The target is a STAS domain-containing protein from Pseudoalteromonas.

Target sequence: MFAAHGEWRILIVDSIVFIQPFGAFNREGVLEFQYDVTNQVMAVPAGTLHRVVTDLRFFELSTADSQSVVQEYFEGVKQRGYERIDYIGANALSRQLLEGLWSGTQMQVVFHDSLEAFLAHCPECQEQLPWLAGND

Starting nanobody (VHH), numbered sequentially along the chain: QVQLQESGGGLVQAGGSLRLSCAASGSDISNWFAGWYRQAPGKQREFVAISRGDFINYAGSVKGRFTISRDNAKNTVYLQMNSLEPEDTAVYYCNVVRRGLAYWGQGTQVTVSA

Backbone model:
Amino acid sequence: MFAAHGEWRILIVDSIVFIQPFGAFNREGVLEFQYDVTNQVMAVPAGTLHRVVTDLRFFELSTADSQSVVQEYFEGVKQRGYERIDYIGANALSRQLLEGLWSGTQMQVVFHDSLEAFLAHCPECQEQLPWLAGND
Amino acid sequence: QVQLQESGGGLVQAGGSLRLSCAASGSDISNWFAGWYRQAPGKQREFVAISRGDFINYAGSVKGRFTISRDNAKNTVYLQMNSLEPEDTAVYYCNVVRRGLAYWGQGTQVTVSA
Repeated sequence: MFAAHGEWRILIVDSIVFIQPFGAFNREGVLEFQYDVTNQVMAVPAGTLHRVVTDLRFFELSTADSQSVVQEYFEGVKQRGYERIDYIGANALSRQLLEGLWSGTQMQVVFHDSLEAFLAHCPECQEQLPWLAGND
Repeated sequence: QVQLQESGGGLVQAGGSLRLSCAASGSDISNWFAGWYRQAPGKQREFVAISRGDFINYAGSVKGRFTISRDNAKNTVYLQMNSLEPEDTAVYYCNVVRRGLAYWGQGTQVTVSA
């Protein structure tokens, strides 16, 4: 058993979940992340949350022994009733993995190369810019 | 559908100990996340402890004093709380998580007097 590595922040505003992971995650860090995020989003009444914005600009990687728990987690995410998933600044490996995880679903998944590109597609999210930039 | 029943709360003097139990029914939770949160009056619910298989972690404020454990034969999760302080006074909630779904108990009150 190893100490958990990886850090994250989460913000829920109206119907949108904002998630911002930082750095590299080992398996223990991925497990702690999944537990925390699941509990926070499931505390909101069913039918309230429609969108997830995952800001991957500061995320590096997760270890190979995390793969099965990531796949299991995504089965839960698919059941939460989200209508749209936005990713910001995913690196090439993360994007390839995420495209595979959503492959074969009808989920609307959009990858944005930058925070600016995301905000152009979500002008109503401009109020969260200070949080996304680390100023909250 | 899984149901959770906490027990073991109560009034205890500072320095004392309590053991909380969370009995699950409706599903075998042996391979699920199981954990404890607490909520003091006027504060947000905060993480206390989590386990899943060999993975165990604690909030920094309780590390070394609290121990999460399981009895899979009884489908039950425990929180052993030692060296209790008045700041540990809260309603304690157990929860379990499987495949992105979370289930909560109704909570049990722990009150630590000076």

All structures and binding effects here are computed rather than measured, and they may be mistaken.

## Candidate 1: Phe55Tyr

Phe55, in the binder's CDR2, lies against the target's helical residues Glu28, Leu31 and Glu32, and tyrosine adds a hydroxyl to its ring. Phe55Tyr is predicted to weaken binding. The variant cannot be placed reliably on the target, so no contacts explain the loss. The starting design remains the baseline, the best design so far, on which the next candidate is built.

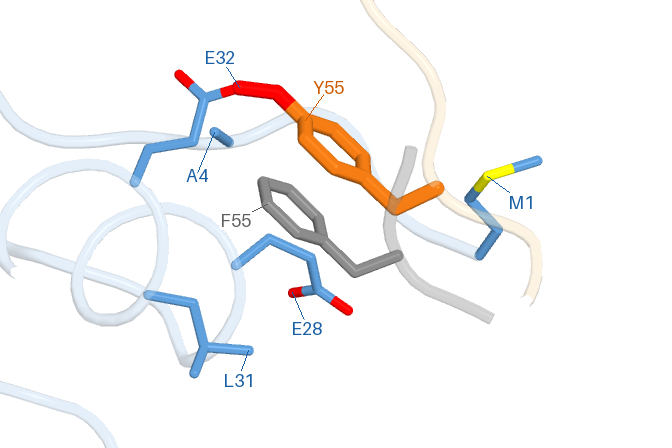
Phe55Tyr near target Glu28, Leu31 and Glu32, with the old side chain in gray, the new one in orange and target residues in blue. These views use one predicted model apiece and draw its polar contacts as dashes; the text goes by what most predictions agree on, which may be fewer bonds.

## Candidate 2: Phe33Met/Gly35Tyr/Ile56Trp

In CDR1, Phe33 rests against target Leu31 and Tyr35, while the binder's Gly35 only grazes that tyrosine. Ile56 in CDR2 brushes target Met1. For binding the target, Phe33Met/Gly35Tyr/Ile56Trp is expected to make the nanobody inferior to the baseline. No dependable bound structure emerges. A large ring in place of glycine may crowd target Tyr35, but the three effects cannot be separated.

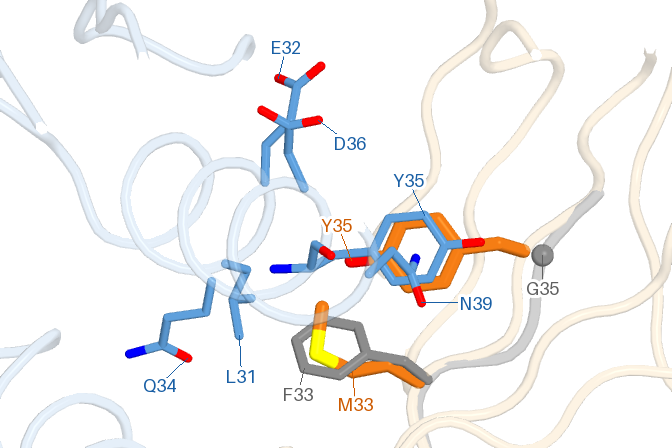
Phe33Met and Gly35Tyr, laid onto the baseline pose, near target Leu31, Tyr35 and Asn39.

## Candidate 3: Asn95Phe

Asn95 in CDR3 sits against target Tyr35 and hydrogen-bonds to both it and Asn39. The prediction marks Asn95Phe as probably a worse binder, and its position on the target is uncertain. Phenylalanine's side chain cannot form those hydrogen bonds and needs more room, which suggests that this spot suits a small polar group.

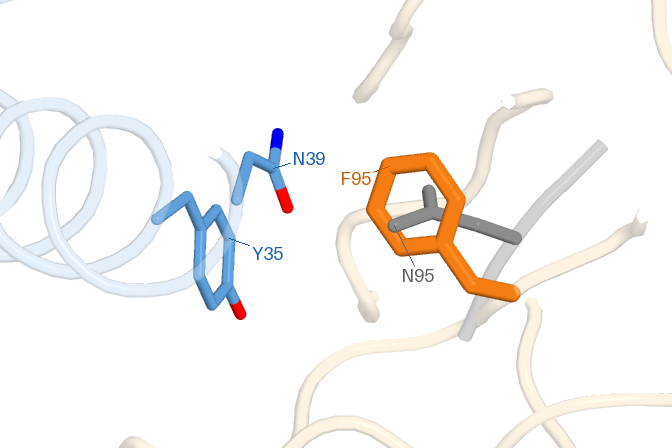
Asn95Phe beside target Tyr35 and Asn39.

## Candidate 4: Phe55Pro/Val97Ile/Arg99Met

The binder's Phe55 covers target Glu28, Leu31 and Glu32. In CDR3, Val97 meets target Tyr35 and Thr38, and Arg99 leans on Glu72. If Phe55Pro/Val97Ile/Arg99Met is applied, binding is expected to go down. The new contacts are unresolved. Proline removes a broad aromatic surface and restricts the backbone, a plausible cost, though either CDR3 mutation could contribute.

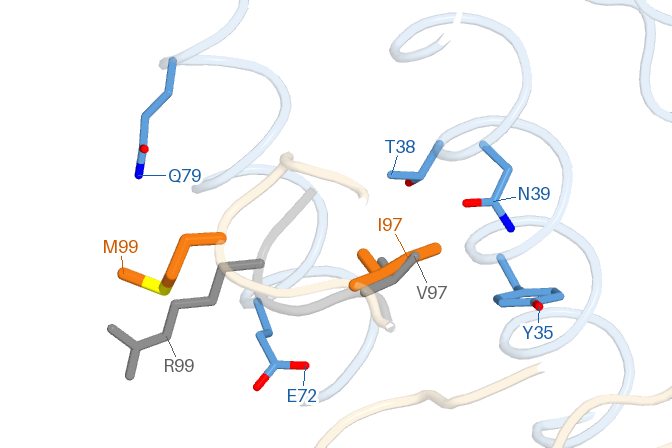
Val97Ile and Arg99Met, superimposed on the baseline pose, with target Tyr35, Thr38 and Glu72.

## Candidate 5: Asp54Leu

Asp54 in CDR2 has only glancing contact with target Met1, and leucine replaces its charge with a hydrocarbon branch. Modelled binding by the Asp54Leu variant trails that of the baseline. No trustworthy placement is available to explain this. Aspartate may matter more to the loop's shape or the binder's charge than to direct contact.

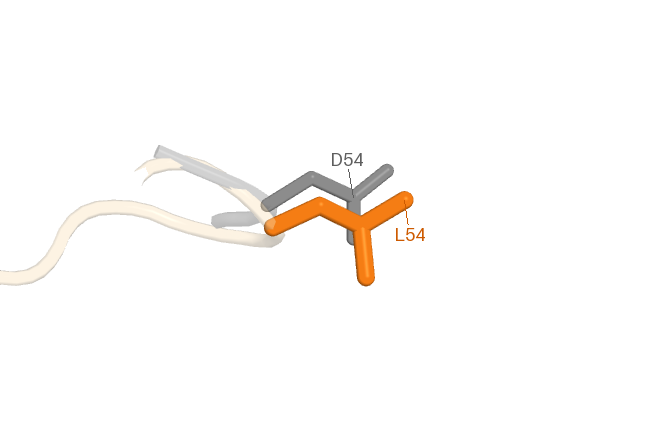
Asp54Leu, with no target residue close enough to be drawn.

## Candidate 6: Arg98Gly

Arg98 in CDR3 just reaches target Glu72, and glycine removes its side chain altogether. Arg98Gly weakens predicted binding and leaves the bound arrangement in doubt. Glycine may make CDR3 too flexible, or the lost positive charge may have helped attract the glutamate from a distance.

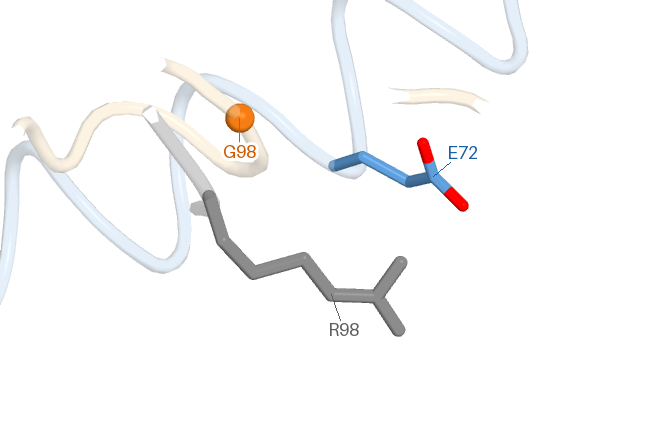
Arg98Gly near target Glu72.

## Candidate 7: Phe33Ile

The binder's Phe33 sets its ring against target Leu31 and Tyr35. Isoleucine is also hydrophobic, but smaller and branched near the backbone. In computed binding, Phe33Ile makes the nanobody inferior to the baseline. Although no clear complex is obtained, the result suggests that hydrophobicity alone is insufficient here, perhaps because a flat ring covers the helix better.

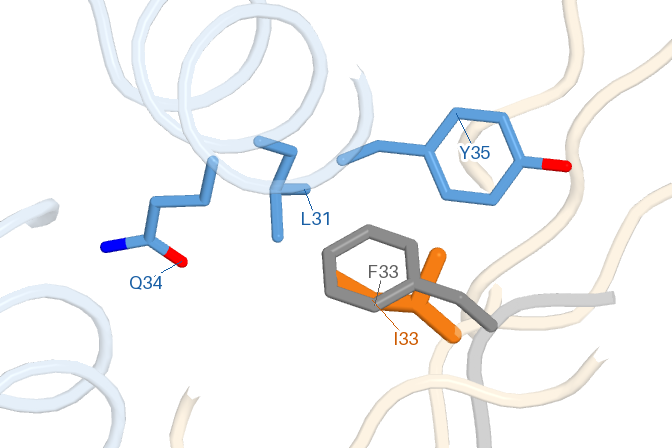
Phe33Ile beside target Leu31, Gln34 and Tyr35.

## Candidate 8: Phe33Trp

The same binder ring, facing target Leu31 and Tyr35, now becomes a larger aromatic. Phe33Trp probably gives a worse binder, according to the prediction. Its contacts cannot be read with confidence. Since both isoleucine and tryptophan fall short, the site appears to prefer phenylalanine's particular size and shape.

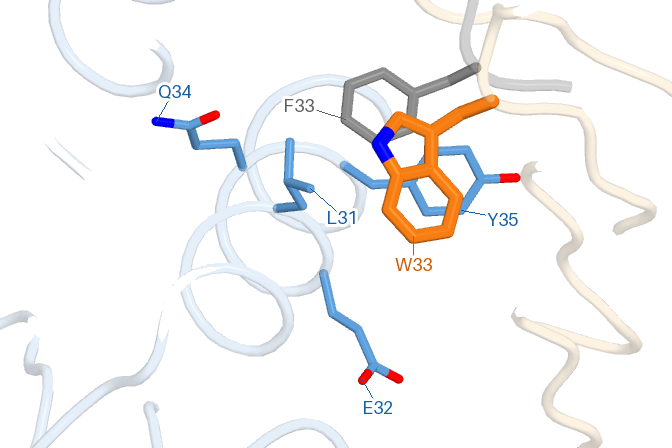
Phe33Trp with target Leu31, Glu32, Gln34 and Tyr35.

## Candidate 9: Asp54Asn

The binder's Asp54, which skims target Met1, becomes a neutral amide of almost the same shape. With Asp54Asn, binding is predicted to go down, and the variant has no well-defined position on the target. Leucine and asparagine both remove the negative charge, so the carboxylate may be useful, although no target contact shows why.

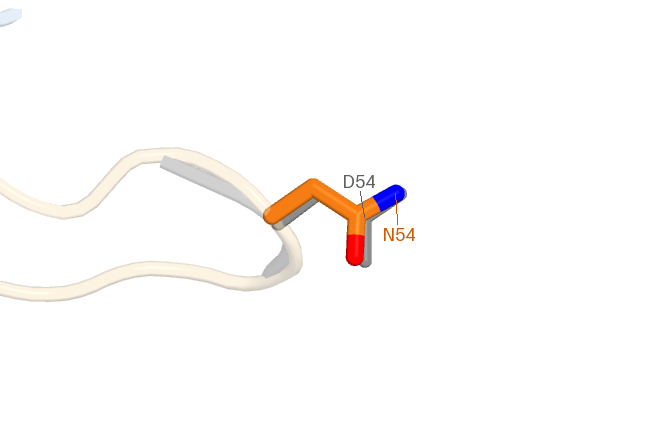
Asp54Asn laid onto the baseline pose, with no target residue near enough to show.

## Candidate 10: Phe33Val/Arg52Leu/Gly100Pro

The binder's Phe33 contacts target Leu31 and Tyr35, and Arg52 in CDR2 forms a salt bridge with Glu72. Gly100 in CDR3 lightly touches target Thr38, Met42, Gly76 and Arg80. Predicted binding by the Phe33Val/Arg52Leu/Gly100Pro variant falls behind that of the baseline, with no reliable geometry to inspect. Any of the three could be responsible: valine lacks the ring, leucine offers Glu72 no polar partner, and proline constrains the loop.

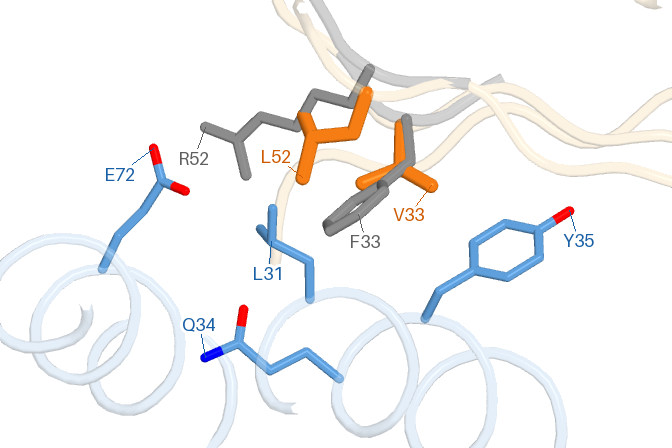
Phe33Val and Arg52Leu, overlaid on the baseline pose, near target Leu31, Tyr35 and Glu72.

## Candidate 11: Asp28Ile/Phe55Tyr/Gly100Arg

Asp28 in CDR1 has no lasting contact with the target. The binder's Phe55 lies over target Glu28, Leu31 and Glu32, and its Gly100 skirts Thr38, Met42, Gly76 and Arg80. Asp28Ile/Phe55Tyr/Gly100Arg is computed to weaken binding, so the starting design is still the baseline. The complex is too uncertain to interpret. Phe55Tyr is already unfavorable alone in this background, and an arginine near target Arg80 could add repulsion.

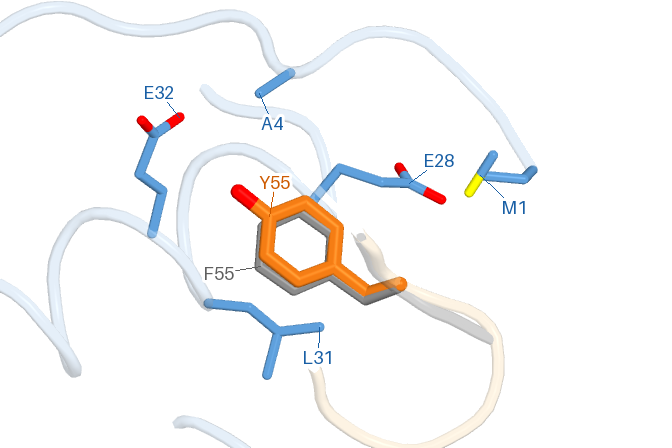
Phe55Tyr from this variant, laid onto the baseline pose, near target Glu28, Leu31 and Glu32.

## Candidate 12: Leu101Phe

Leu101 in CDR3 rests on target Met42, and phenylalanine offers a broader, flatter hydrophobic surface. For binding the target, Leu101Phe is predicted to make the nanobody superior to the baseline.

Phe101 keeps the Met42 contact and also reaches target Gln79. Elsewhere, the binder's Phe33 gains contact with target Gln34 and its Ala102 with Asn39, while its Arg99 loosens from Glu72. The ring probably helps by spanning the helical surface between Met42 and Gln79, and methionine's sulfur is generally a good partner for aromatics. This candidate becomes the baseline.

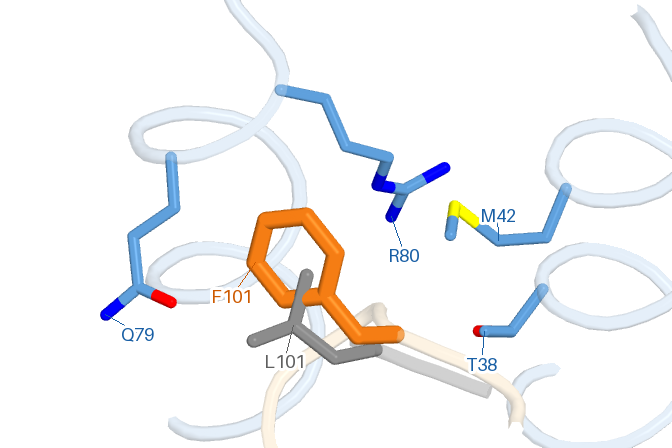
Leu101Phe among target Thr38, Met42, Gln79 and Arg80.

## Candidate 13: Arg99Phe

In the new baseline, the binder's Arg99 makes only marginal contact with target Glu72, Glu75, Gly76 and Gln79. As modelled, Arg99Phe is probably a worse binder, and this candidate is set aside. Phe99 settles against Glu72 and Glu75, while the binder's Ala102 loses contact with target Asn39. In this background, the added packing may not repay the loss of a positive charge beside two glutamates.

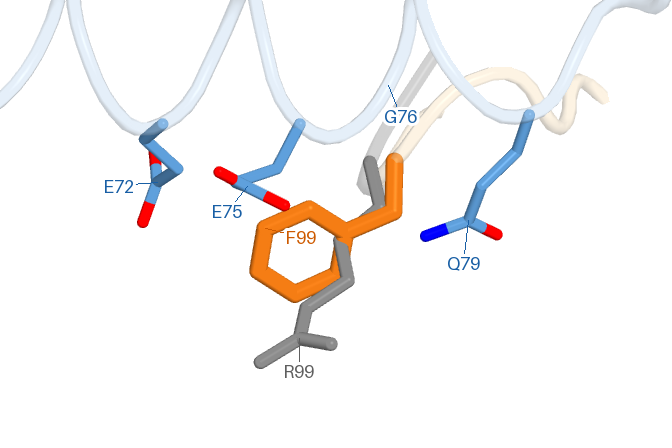
Arg99Phe near target Glu72, Glu75, Gly76 and Gln79.

## Candidate 14: Trp32Lys/Asp54Ser/Phe101Lys

Trp32 in CDR1 has no consistent target partner, the binder's Asp54 grazes target Met1, and its Phe101 spans Met42 and Gln79. If Trp32Lys/Asp54Ser/Phe101Lys is applied, binding is expected to stay about flat.

The nanobody, however, sits differently on the target. Lys32 lies against target Glu7 and forms a salt bridge with it, while Ser54 and Lys101 hold no steady contacts. The tie probably reflects a different set of interactions, so it does not show that Phe101 is dispensable in the earlier arrangement. The baseline is unchanged.

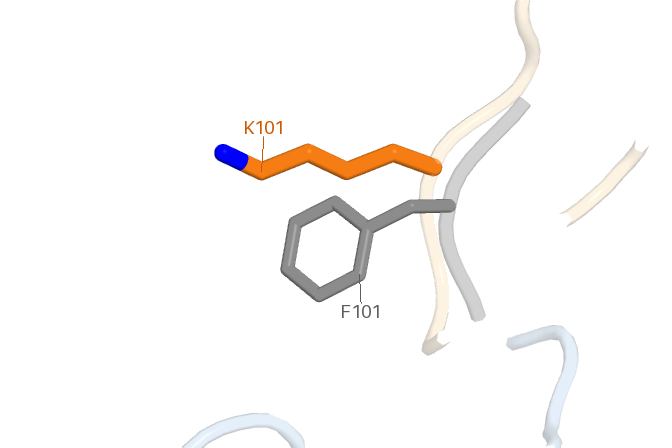
Phe101Lys, with the old binder laid onto the new pose and no target residue close enough to be drawn.

## Candidate 15: Arg52Tyr/Phe55Tyr/Arg99Phe

The binder's Arg52 forms its salt bridge with target Glu72, its Phe55 covers Glu28, Leu31 and Glu32, and its Arg99 brushes Glu72, Glu75, Gly76 and Gln79. Predicted binding by the Arg52Tyr/Phe55Tyr/Arg99Phe variant surpasses that of the baseline, and all three mutations are kept.

Tyr52 replaces the salt bridge with a hydrogen bond to Glu72 and also lies against Leu31. Tyr55 retains the old ring's contacts, reaches target Met1 and hydrogen-bonds to Glu32. Phe99 rests against Glu72. Tyrosine plausibly suits this mixed surface because its ring can cover leucine while its hydroxyl pairs with glutamate.

Phe55Tyr and Arg99Phe each fare worse as single mutations, so either their effects depend on context or Arg52Tyr outweighs them. Since Arg52Tyr is never tested alone, the credit belongs to the combination.

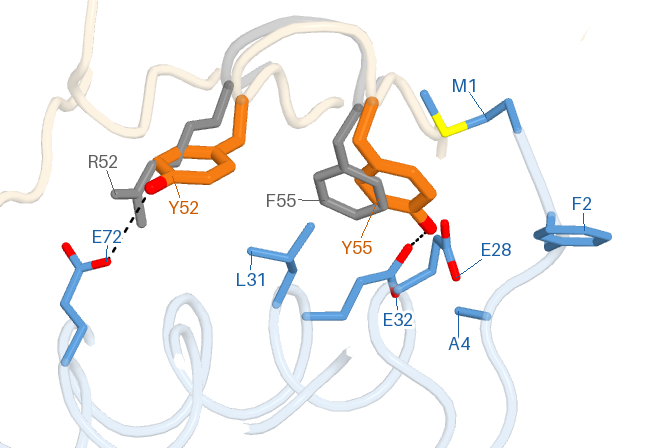
Arg52Tyr and Phe55Tyr with target Met1, Glu28, Leu31, Glu32 and Glu72.

## The resulting design

The best design overall is candidate 15, which carries Arg52Tyr/Phe55Tyr/Arg99Phe/Leu101Phe relative to the start. It is predicted to bind far better than the starting nanobody, with moderate confidence in the modelled interface.

Final sequence: QVQLQESGGGLVQAGGSLRLSCAASGSDISNWFAGWYRQAPGKQREFVAISYGDYINYAGSVKGRFTISRDNAKNTVYLQMNSLEPEDTAVYYCNVVRFGFAYWGQGTQVTVSA

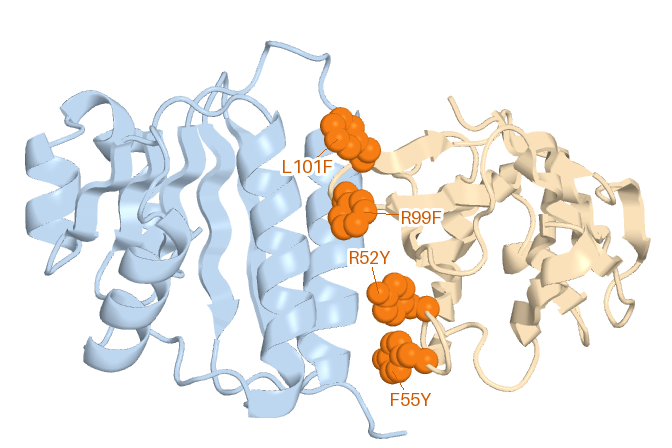
The whole final complex, with the target in pale blue, the binder in pale orange and the side chains that differ from the start as orange spheres.

## What this target wants

The predictions favor a binder that surrounds target Tyr35 with hydrophobic side chains, here Phe33, Tyr37, Phe47, Ile50 and Val97. Polar contacts complete this core: the binder's Asn95 hydrogen-bonds to target Tyr35 and Asn39, and its Tyr37 to Asn39, against which its Trp104 also rests.

Around the core, they favor aromatic rings. The clearest evidence is for binder Phe101, across target Met42 and Gln79. Binder Tyr52, Tyr55 and Phe99 are favored as a set, with the tyrosines covering target Leu31 and hydrogen-bonding to Glu72 and Glu32, respectively. Gly100 seems worth keeping, since its backbone hydrogen-bonds to target Arg80 in the final model, though it is only ever replaced alongside other mutations.

The predictions disfavor exchanging the binder's Phe33 for isoleucine or tryptophan, putting a bulky nonpolar ring at 95, and introducing Tyr55 or Phe99 alone. They also argue against neutralizing its Asp54 or cutting its Arg98 back to glycine, even though both make little direct contact with the target.